The target is a minor tail protein, a component of a bacteriophage tail, and the sequence here may cover only one domain of it. Everything below is computed: a structure prediction model, not a laboratory assay, supplies the poses and decides how each variant fares.

Target sequence: MALDGGPQLHVRERVFLRVNVFSDTPDRAMSLARRVEAVLADGVDGDPVVFCRRSTGPDLLVDGARFDVYSLFELICRPVESE

The site centres on the strand from Val15 to Ser23, where greasy residues are interspersed with Arg18 and Asn20. Beside it lie a helix carrying Arg28, Leu32, Arg35 and Val36, and a further stretch from Asp59 to Leu72 that includes Asp63 and Arg66. The surface is therefore largely hydrophobic, with several positive charges around it.

The starting binder is a nanobody, numbered, like the target, straight along the chain: QVQLVESGGGLVQPGGSLRLSCAASGSISDSYLIGWYRQAPGKQRELVAHIPSDGRTGYADSVKGRFTISRDNAKNTVYLQMNSLKPEDTAVYYCNEQAYLEIDGGLITISADGSWGQGTQVTVSS

The predicted pose of the binder on its target:
């Protein structure tokens, strides 16, 4: 008797990634944040990431002499299939 | 991704001390760090301290010299020792596992949003 967990499901998963970039200058922090966005977008190749967009930010926060640029990215990914 | 549970918060007077614990359900990968964050009402969550698996601890300027982050790998636990506490340290404290890399003079951390625990409240009041 062969039992399995039912039909194979191709349910996409939505993941939000919080990315923080810390630097001692605001220009470097912002520049790196935009580069991270570019790298994430370039990685959208259908396996496992099929979609990526920035949903929040980039937002600059100041903490003394340190700058923190944060962004929130929405990714849609293929789930890991059981074998 | 491991599960993380914060504990050790409480009410203390200014100048007092607390030690927070971040208990992990398993071992943390070498490519990840544990960061302690805090969020006061009406403010955004901010980094307090981080500790990578093999390396250099980092601290927010506002806590340098007062807070110490450490880890006990046998217990899969990261600690935040908070000394000389000030009313400005009042917040809910969270720990989180983050992928990290350092490039072009910047530190980049990446975590899944929505993976935060309930946190532990620290209140510093006279």
């Amino acid at each position: 008797m062969a039992l399995d967990g039912g039909p194979q499901l191709h349910v996409r998963e939505r993941v939000f990634l919080r990315v923080n970039v810390f630097s001692d200058t605001p220009d470097r922090a912002m520049s790196l944040a935009r580069r991270v966005e570019a790298v994430l977008a370039d990685g959208v190749d259908g396996d496992p990431v099929v979609f990526c967009r920035r949903s929040t930010g980039p937002d600059l926060l100041v903490d003394g002499a340190r700058f923190d640029v944060y962004s929130l990215f929405e990714l849609i990914c293929r789930p890991v299939e059981s074998e | 991704q491991v599960q993380l549970v914060e504990s050790g918060g409480g009410l203390v007077q200014p100048g007092g001390s607390l030690r927070l614990s971040c208990a992990a359900s398993g071992s943390i990968s070498d490519s990840y760090l544990i960061g302690w964050y805090r969020q006061a009402p009406g403010k955004q969550r901010e980094l307090v301290a981080h500790i990578p698996s093999d390396g250099r601890t980092g601290y927010a300027d506002s806590v340098k010299g007062r807070f110490t982050i450490s880890r006990d790998n046998a217990k899969n636990t990261v600690y935040l020792q908070m000394n000389s506490l000030k009313p400005e340290d009042t917040a809910v404290y969270y720990c989180n596992e983050q992928a990290y890399l350092e490039i072009d003079g910047g530190l980049i951390t990446i975590s899944a949003d929505g993976s935060w625990g309930q946190g532990t409240q620290v209140t510093v009041s006279s």

Its CDR3 runs alongside the target strand. Leu107, Thr109, Ser111 and Asp113 pair backbone to backbone with the target's Phe22, Asn20, Arg18 and Phe16. Between them, Ile108 rests on Val21 and Val36, and Ile110 on Leu17 and Val19. Earlier in the loop, Ile103 meets Leu32 and Asp104 faces Arg28 and Arg35. From the framework, Leu47 covers Phe22. This design is the baseline until a variant replaces it.

The first step combines three CDR3 mutations: asparagine in place of Asp104, tyrosine in place of Gly106 and lysine in place of Ile110. In the baseline, Asp104 forms a salt bridge with Arg35 and a backbone hydrogen bond to Arg28, Gly106 only grazes Phe22 and Leu32, and Ile110 sits against Leu17 and Val19. In the triple variant, the interaction with the target is predicted to be greatly weakened, so the baseline stays. The model settles on no reliable pose, so new contacts cannot be read. Losing a negative charge near arginines and placing a positive one on a greasy patch may both hurt, but the shares cannot be separated.

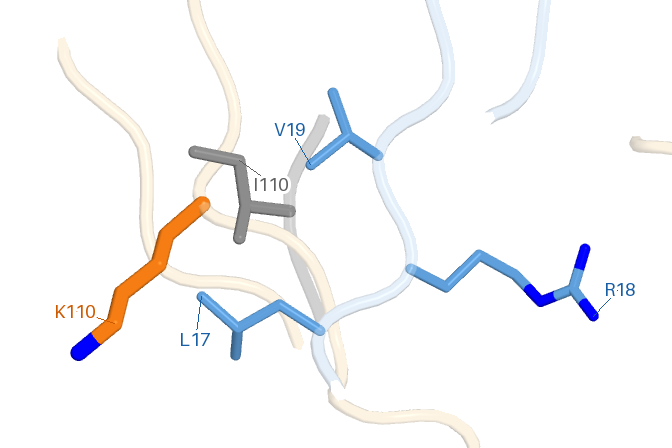
Lysine in place of Ile110, laid onto the earlier design's pose, near Leu17, Arg18 and Val19; the old side chain is gray, the new one orange and the target blue. Each close-up shows one of several predicted models, with close polar atoms joined by dashes; the description keeps to bonds found in a majority of the models.

The next step is a single mutation, valine in place of Leu107. This CDR3 leucine covers the target's Phe22 while its backbone pairs with the same residue. The variant is expected to underperform the baseline by a wide margin and is dropped. Its binding arrangement is too uncertain to interpret. Valine is smaller than leucine, so it probably covers less of the phenylalanine.

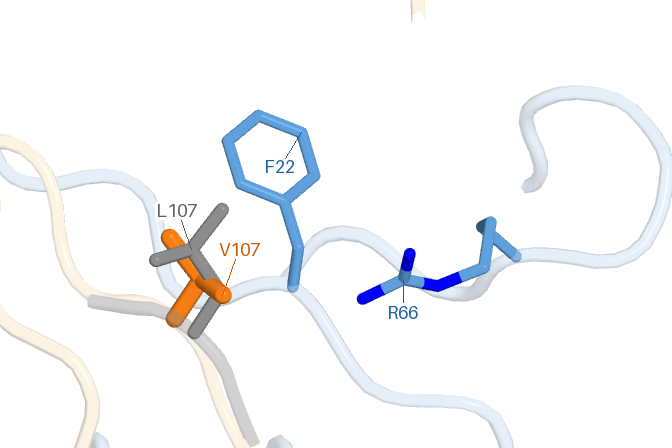
Valine in place of Leu107, with target residues Phe22 and Arg66.

Three mutations come together here: tryptophan in place of Tyr59, histidine in place of Thr109 and aspartate in place of Ile110. Tyr59, in CDR2, touches Arg66 only lightly; Thr109 pairs through its backbone with Asn20; Ile110 lies on Leu17 and Val19. The predicted effect on target engagement is a large reduction, and the baseline is kept. Again there is no dependable pose. A charged aspartate is a poor match for Leu17 and Val19, though the set does not show which mutation matters most.

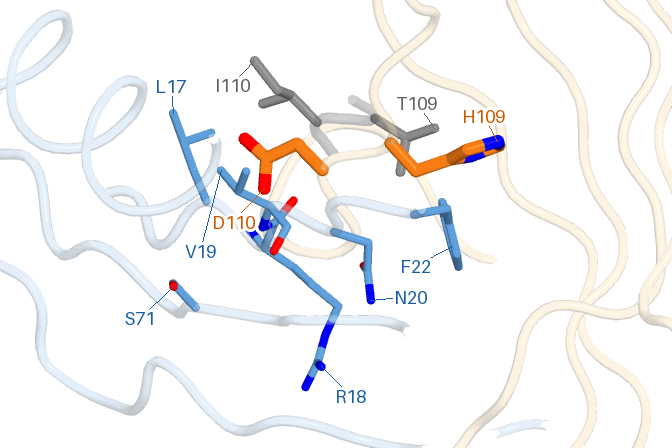
Aspartate in place of Ile110 and histidine in place of Thr109, laid onto the earlier design's pose, near Leu17, Arg18, Val19, Asn20, Phe22 and Ser71.

This step places lysine in place of Tyr32, a CDR1 residue with no lasting contact to the target. In the lysine variant, the interaction with the target is predicted to be weakened, and the baseline does not change. The model gives no trustworthy pose for it, and since the tyrosine makes no contact to lose, the interface does not explain the result.

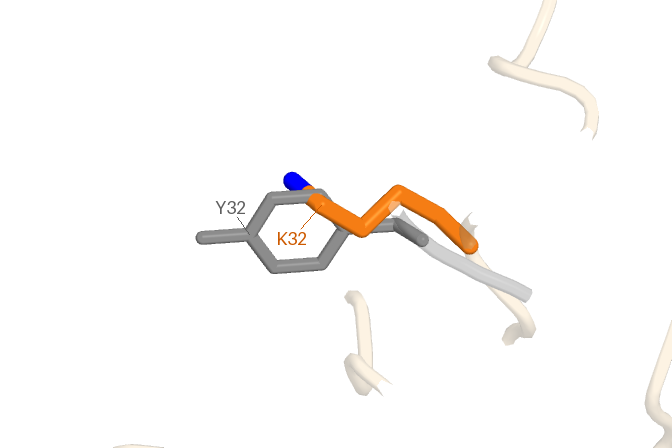
Lysine in place of Tyr32, with no target residue close enough to be drawn.

Valine in place of Ile108 is tried next. The isoleucine reaches from CDR3 onto Val21 of the strand and Val36 of the helix. The variant is predicted to underperform the baseline, which stays in place. Its pose is unreliable, so any new contacts remain unknown. Valine keeps the greasy character but is slightly smaller, which may leave this junction less well filled.

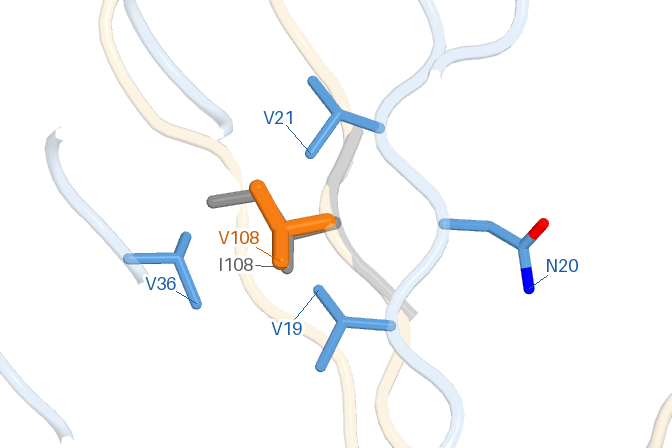
Valine in place of Ile108, near Val19, Asn20, Val21 and Val36 of the target.

The following step joins aspartate in place of Gly58, leucine in place of Ile103 and asparagine in place of Ala112. Gly58, in CDR2, makes no lasting contact; Ile103 rests on Leu32; Ala112 brushes Phe16 and Leu17. The predicted effect on target engagement is a large improvement, and this variant becomes the new baseline. Asp58 now forms a salt bridge with Arg66, Leu103 still covers Leu32, and Asn112 has only light contact with Val15, Phe16 and Leu17. Elsewhere, the Tyr59 backbone bonds to Arg66, the Asp61 side chain bonds to the backbone of Ala65, and Trp116 lies on Arg18. The new opposite-charge pair is a plausible contributor, but the three mutations arrive together.

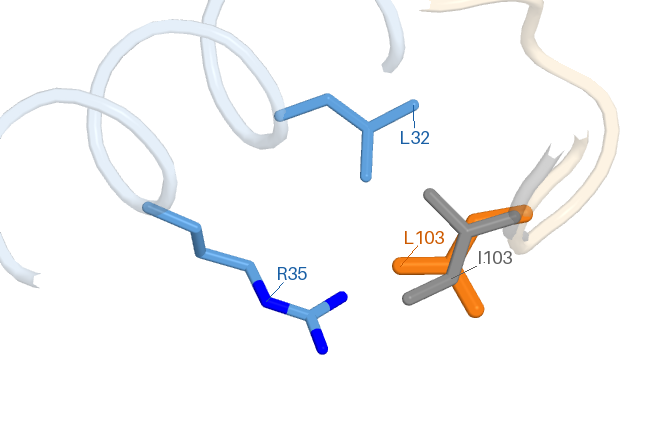
Leucine in place of Ile103, near target residues Leu32 and Arg35.

Alanine in place of Asp58 now tests one of those positions alone, removing the side chain that bridges to Arg66. In the alanine variant, the interaction with the target is predicted to be weakened, and the baseline holds. Alanine makes no lasting contact, and Trp116 also loses its place on Arg18. The likely reason is the loss of a negative charge beside Arg66.

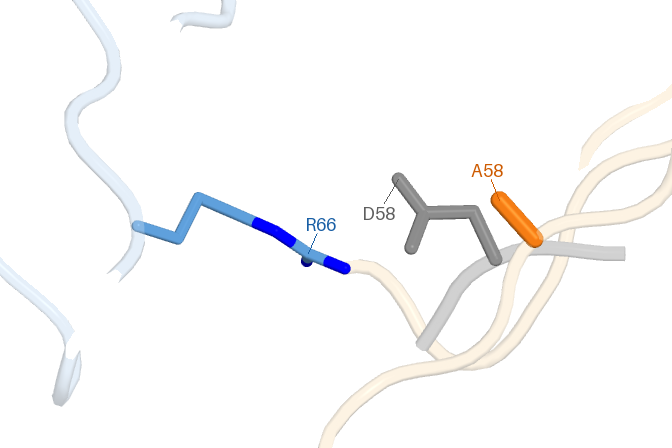
Alanine in place of Asp58, facing Arg66 of the target.

Glycine in place of Ser31 changes a CDR1 residue that has no lasting contact with the target. The variant is predicted to outperform the baseline and is carried forward. Glycine makes no lasting contact either, so the interface offers no explanation for the gain.

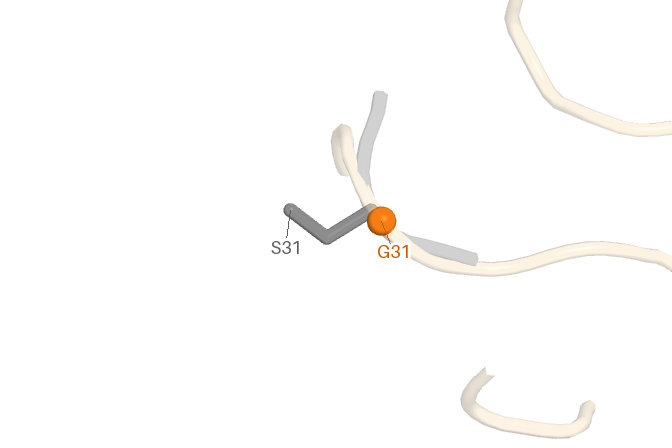
Glycine in place of Ser31, with no target residue close enough to be drawn.

This step combines serine in place of Asp58, leucine in place of Ile108 and alanine in place of Thr109. In the baseline, Asp58 bridges to Arg66, Ile108 covers Val21 and Val36, and Thr109 rests on Phe22 as well as pairing with Asn20. The computed effect on target engagement is a large reduction, so the set is dropped. Ser58 keeps a hydrogen bond to Arg66 but not the charge, Leu108 keeps Val36 but leaves Val21, and Ala109 keeps only the backbone pairing. Gly105 gains a backbone hydrogen bond to Ser23. Lost charge and lost greasy cover may both contribute, in unknown proportion.

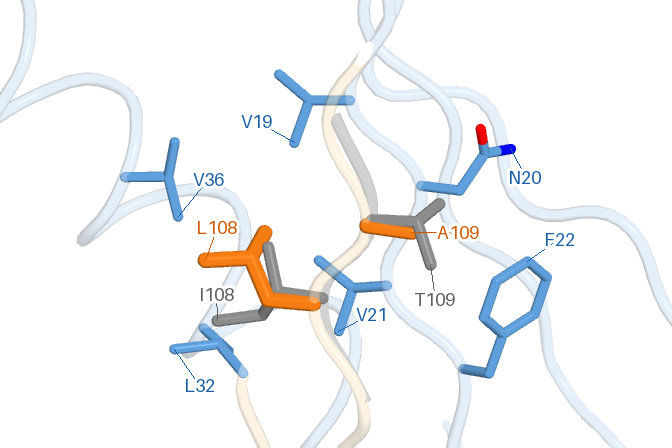
Leucine in place of Ile108 and alanine in place of Thr109, near Val19, Asn20, Val21, Phe22, Leu32 and Val36.

Lysine in place of Tyr32 returns, now on the improved baseline, where the tyrosine still makes no lasting contact. In this variant, the interaction with the target is predicted to be preserved, at about the same level, and the baseline is retained. Lysine makes no lasting contact either, which fits a position away from the interface.

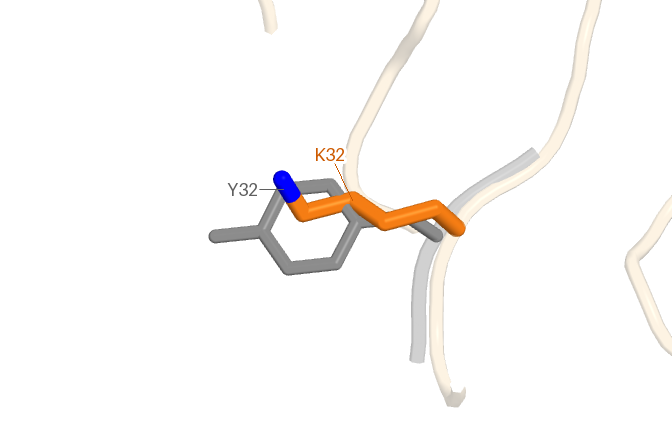
Lysine in place of Tyr32 on the newer baseline, with no target residue close enough to be drawn.

The next mutation is alanine in place of Gly105, a CDR3 glycine that lightly touches Phe22, Ser23 and Arg28. The variant is expected to underperform the baseline by a wide margin and goes no further. The Ala105 backbone bonds to Ser23, but Asp104 loses both Arg28 and Arg35, and Ile108 comes off Val21. Even this small added side chain may be too much for the loop here.

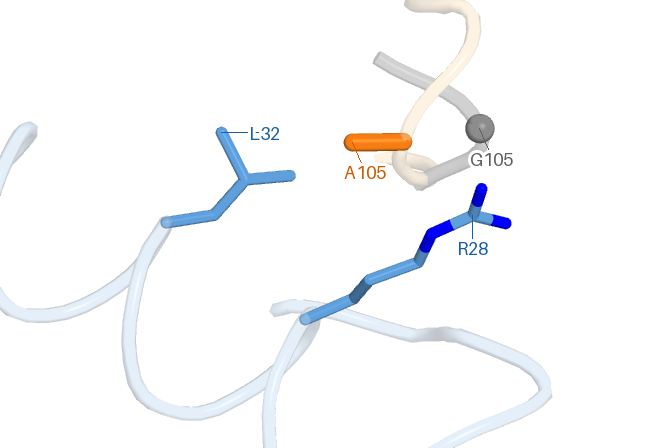
Alanine in place of Gly105, near Arg28 and Leu32 of the target.

Tryptophan in place of Asp104 replaces the residue that forms a salt bridge with Arg35 and bonds to Arg28 through its backbone. The predicted effect on target engagement is a large reduction, and the baseline remains. No pose is reliable enough to show what the tryptophan does. It is bulky and lacks the negative charge that suits this arginine-rich corner.

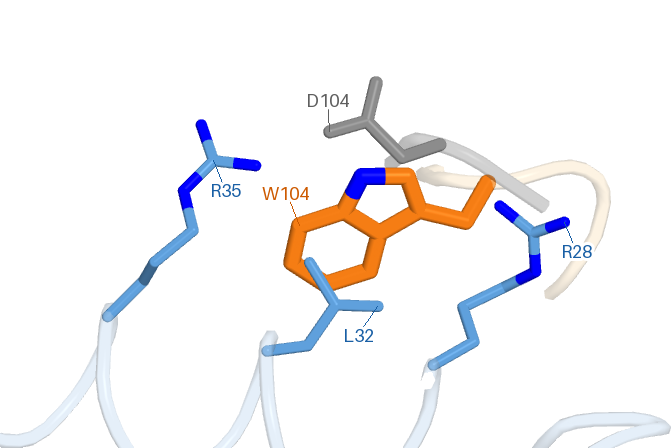
Tryptophan in place of Asp104, laid onto the earlier design's pose, near Arg28, Leu32 and Arg35.

Three mutations follow together: isoleucine in place of Leu107, isoleucine in place of Thr109 and threonine in place of Asp113. Leu107 and Thr109 both cover Phe22 while pairing with the strand. Asp113 pairs with Phe16, bridges to Arg18 and also rests on Phe16, Arg18 and Leu72. In the triple variant, the interaction with the target is predicted to be greatly weakened, and the baseline stands. Ile107 keeps its pairing but not its cover of Phe22, Ile109 keeps both roles, and Thr113 makes no lasting contact. Ser111 and Asn112 gain side-chain hydrogen bonds to the strand, while Ser62 loses its backbone bond to Asp63 and Trp116 leaves Arg18. Losing the acid beside Arg18 is a likely cost, though not one isolated here.

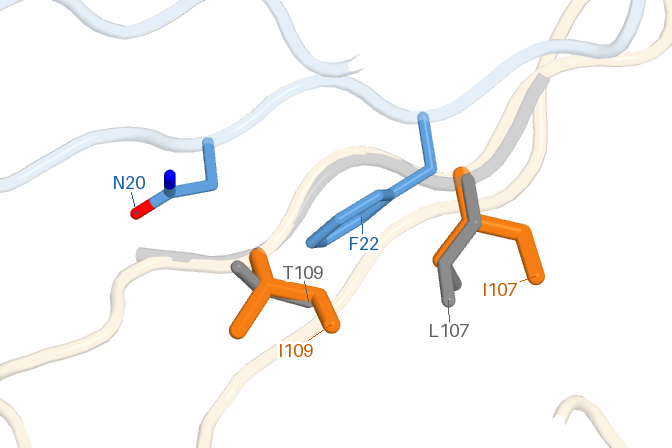
Isoleucine in place of Thr109 and of Leu107, near target residues Asn20 and Phe22.

Phenylalanine in place of Pro52 alters a CDR2 residue that has no lasting contact with the target. The variant is predicted to outperform the baseline and takes its place. The phenylalanine makes no lasting contact either, so the reason for the gain is not visible at the interface.

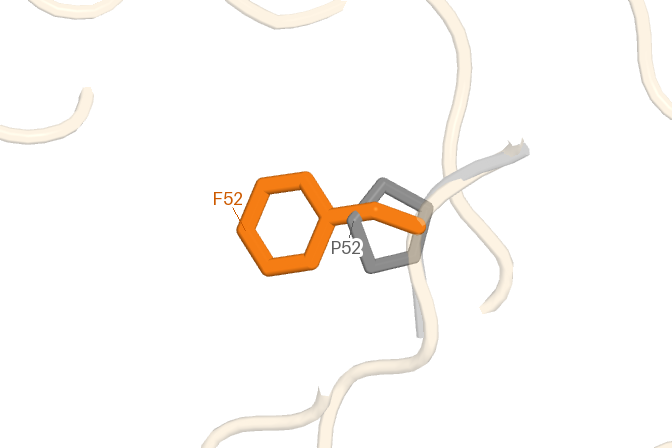
Phenylalanine in place of Pro52, with no target residue close enough to be drawn.

Here lysine in place of Tyr32 joins glutamate in place of Gln98 and aspartate in place of Asn112. Tyr32 and Gln98 make no lasting contact, and Asn112 only skims Val15, Phe16 and Leu17. The computed effect on target engagement is comparable to the baseline, which is kept. Lys32 remains free, Glu98 lightly meets Asn20, and Asp112 touches Val15 and Phe16. Little contact changes, in keeping with the flat result.

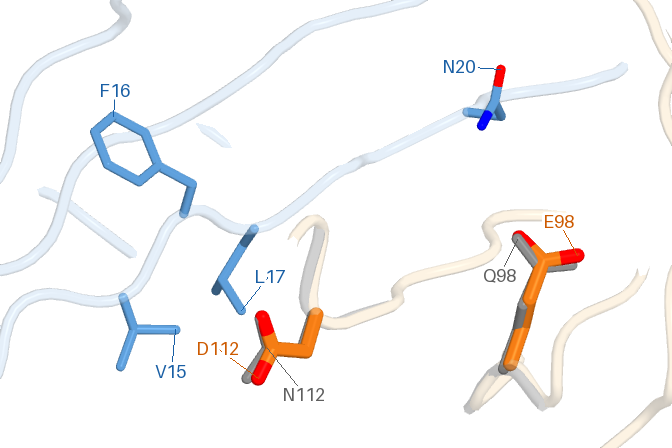
Aspartate in place of Asn112 and glutamate in place of Gln98, near Val15, Phe16, Leu17 and Asn20.

Glutamate in place of Asp58 lengthens the side chain that bridges to Arg66. In the glutamate variant, the interaction with the target is predicted to be preserved, at about the same level, and the baseline is unchanged. Glu58 has only light contact with Arg66, but it keeps a negative charge nearby, which may be enough.

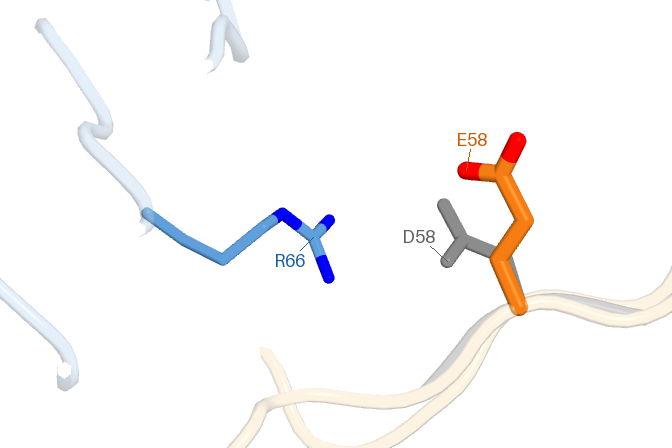
Glutamate in place of Asp58, facing Arg66 of the target.

Serine in place of Leu107 returns to the residue that covers Phe22 and pairs with its backbone. The variant is predicted to underperform the baseline and is set aside. Serine keeps both the pairing and some contact with Phe22, so the kinds of contact do not change. It is smaller and more polar, which probably makes it a poorer partner for an aromatic ring.

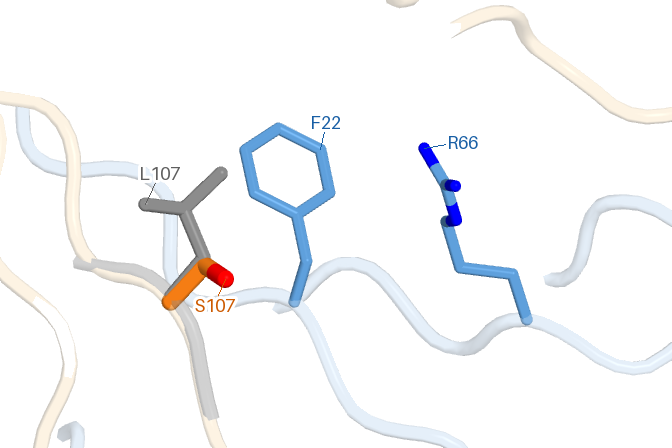
Serine in place of Leu107, near Phe22 and Arg66 of the target.

This step combines glutamine in place of Tyr59, glutamate in place of Asp104 and glutamate in place of Ser111. In the current baseline, all three bond through their backbones, to Arg66, Arg28 and Arg18 respectively. The predicted effect on target engagement is a large reduction, and the baseline is retained. Glu104 gains a salt bridge with Arg35 and Glu111 one with Arg18, but Gln59 only grazes Arg66 and Trp116 leaves Arg18. Added charge pairs evidently do not make up for whatever the set loses, and the contacts do not single out one cause.

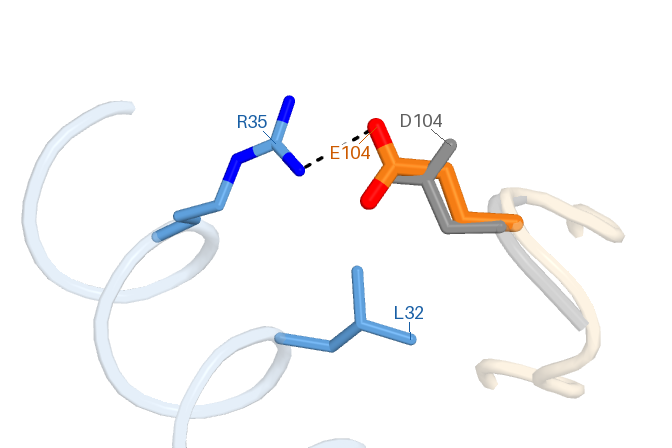
Glutamate in place of Asp104, near target residues Leu32 and Arg35.

The overall best is therefore the baseline as it now stands, with Gly31, Phe52, Asp58, Leu103 and Asn112, and it is predicted to be far better than the starting design: QVQLVESGGGLVQPGGSLRLSCAASGSISDGYLIGWYRQAPGKQRELVAHIFSDGRTDYADSVKGRFTISRDNAKNTVYLQMNSLKPEDTAVYYCNEQAYLELDGGLITISNDGSWGQGTQVTVSS

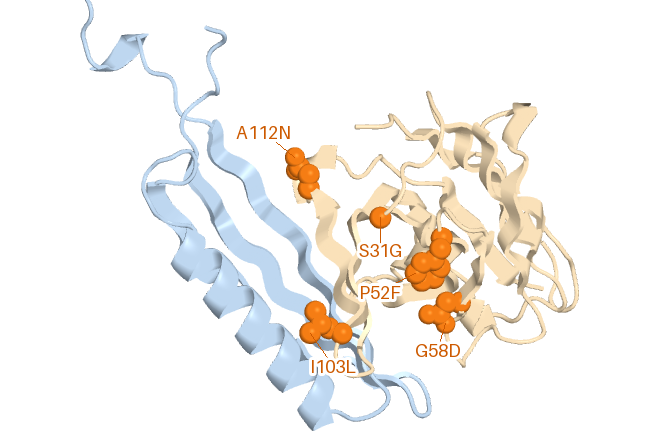
The whole final complex, with the target pale blue, the binder pale orange and the side chains that differ from the start shown as orange spheres.

For this target, the predictions favor a CDR3 that pairs along the strand from Phe16 to Phe22 and sets greasy side chains on it. Position 107 wants leucine over Phe22: valine and serine each fare worse alone. Position 108 wants isoleucine between Val21 and Val36, since valine alone is worse. Position 110 probably wants a greasy residue on Leu17 and Val19, although lysine and aspartate were tried only in sets. Leucine at 103 suits Leu32, but its own share of the gain is unproven.

Charge matters around that core. An acid at 58, facing Arg66, is favored: alanine is worse, while glutamate does about as well as aspartate. Aspartate at 104 suits the corner by Arg28 and Arg35, where tryptophan fares far worse; glutamate there remains unresolved. Aspartate at 113, beside Arg18, looks worth keeping, though its loss was seen only in company. Glycine at 105 is best left alone.

What to avoid, then, is trimming the greasy contacts, putting charge on them, or removing the acids that face arginines. New salt bridges are no guarantee of a better prediction. Gly31 and Phe52 help in the model without touching the target, so they are worth keeping, but they offer no contact rule to copy.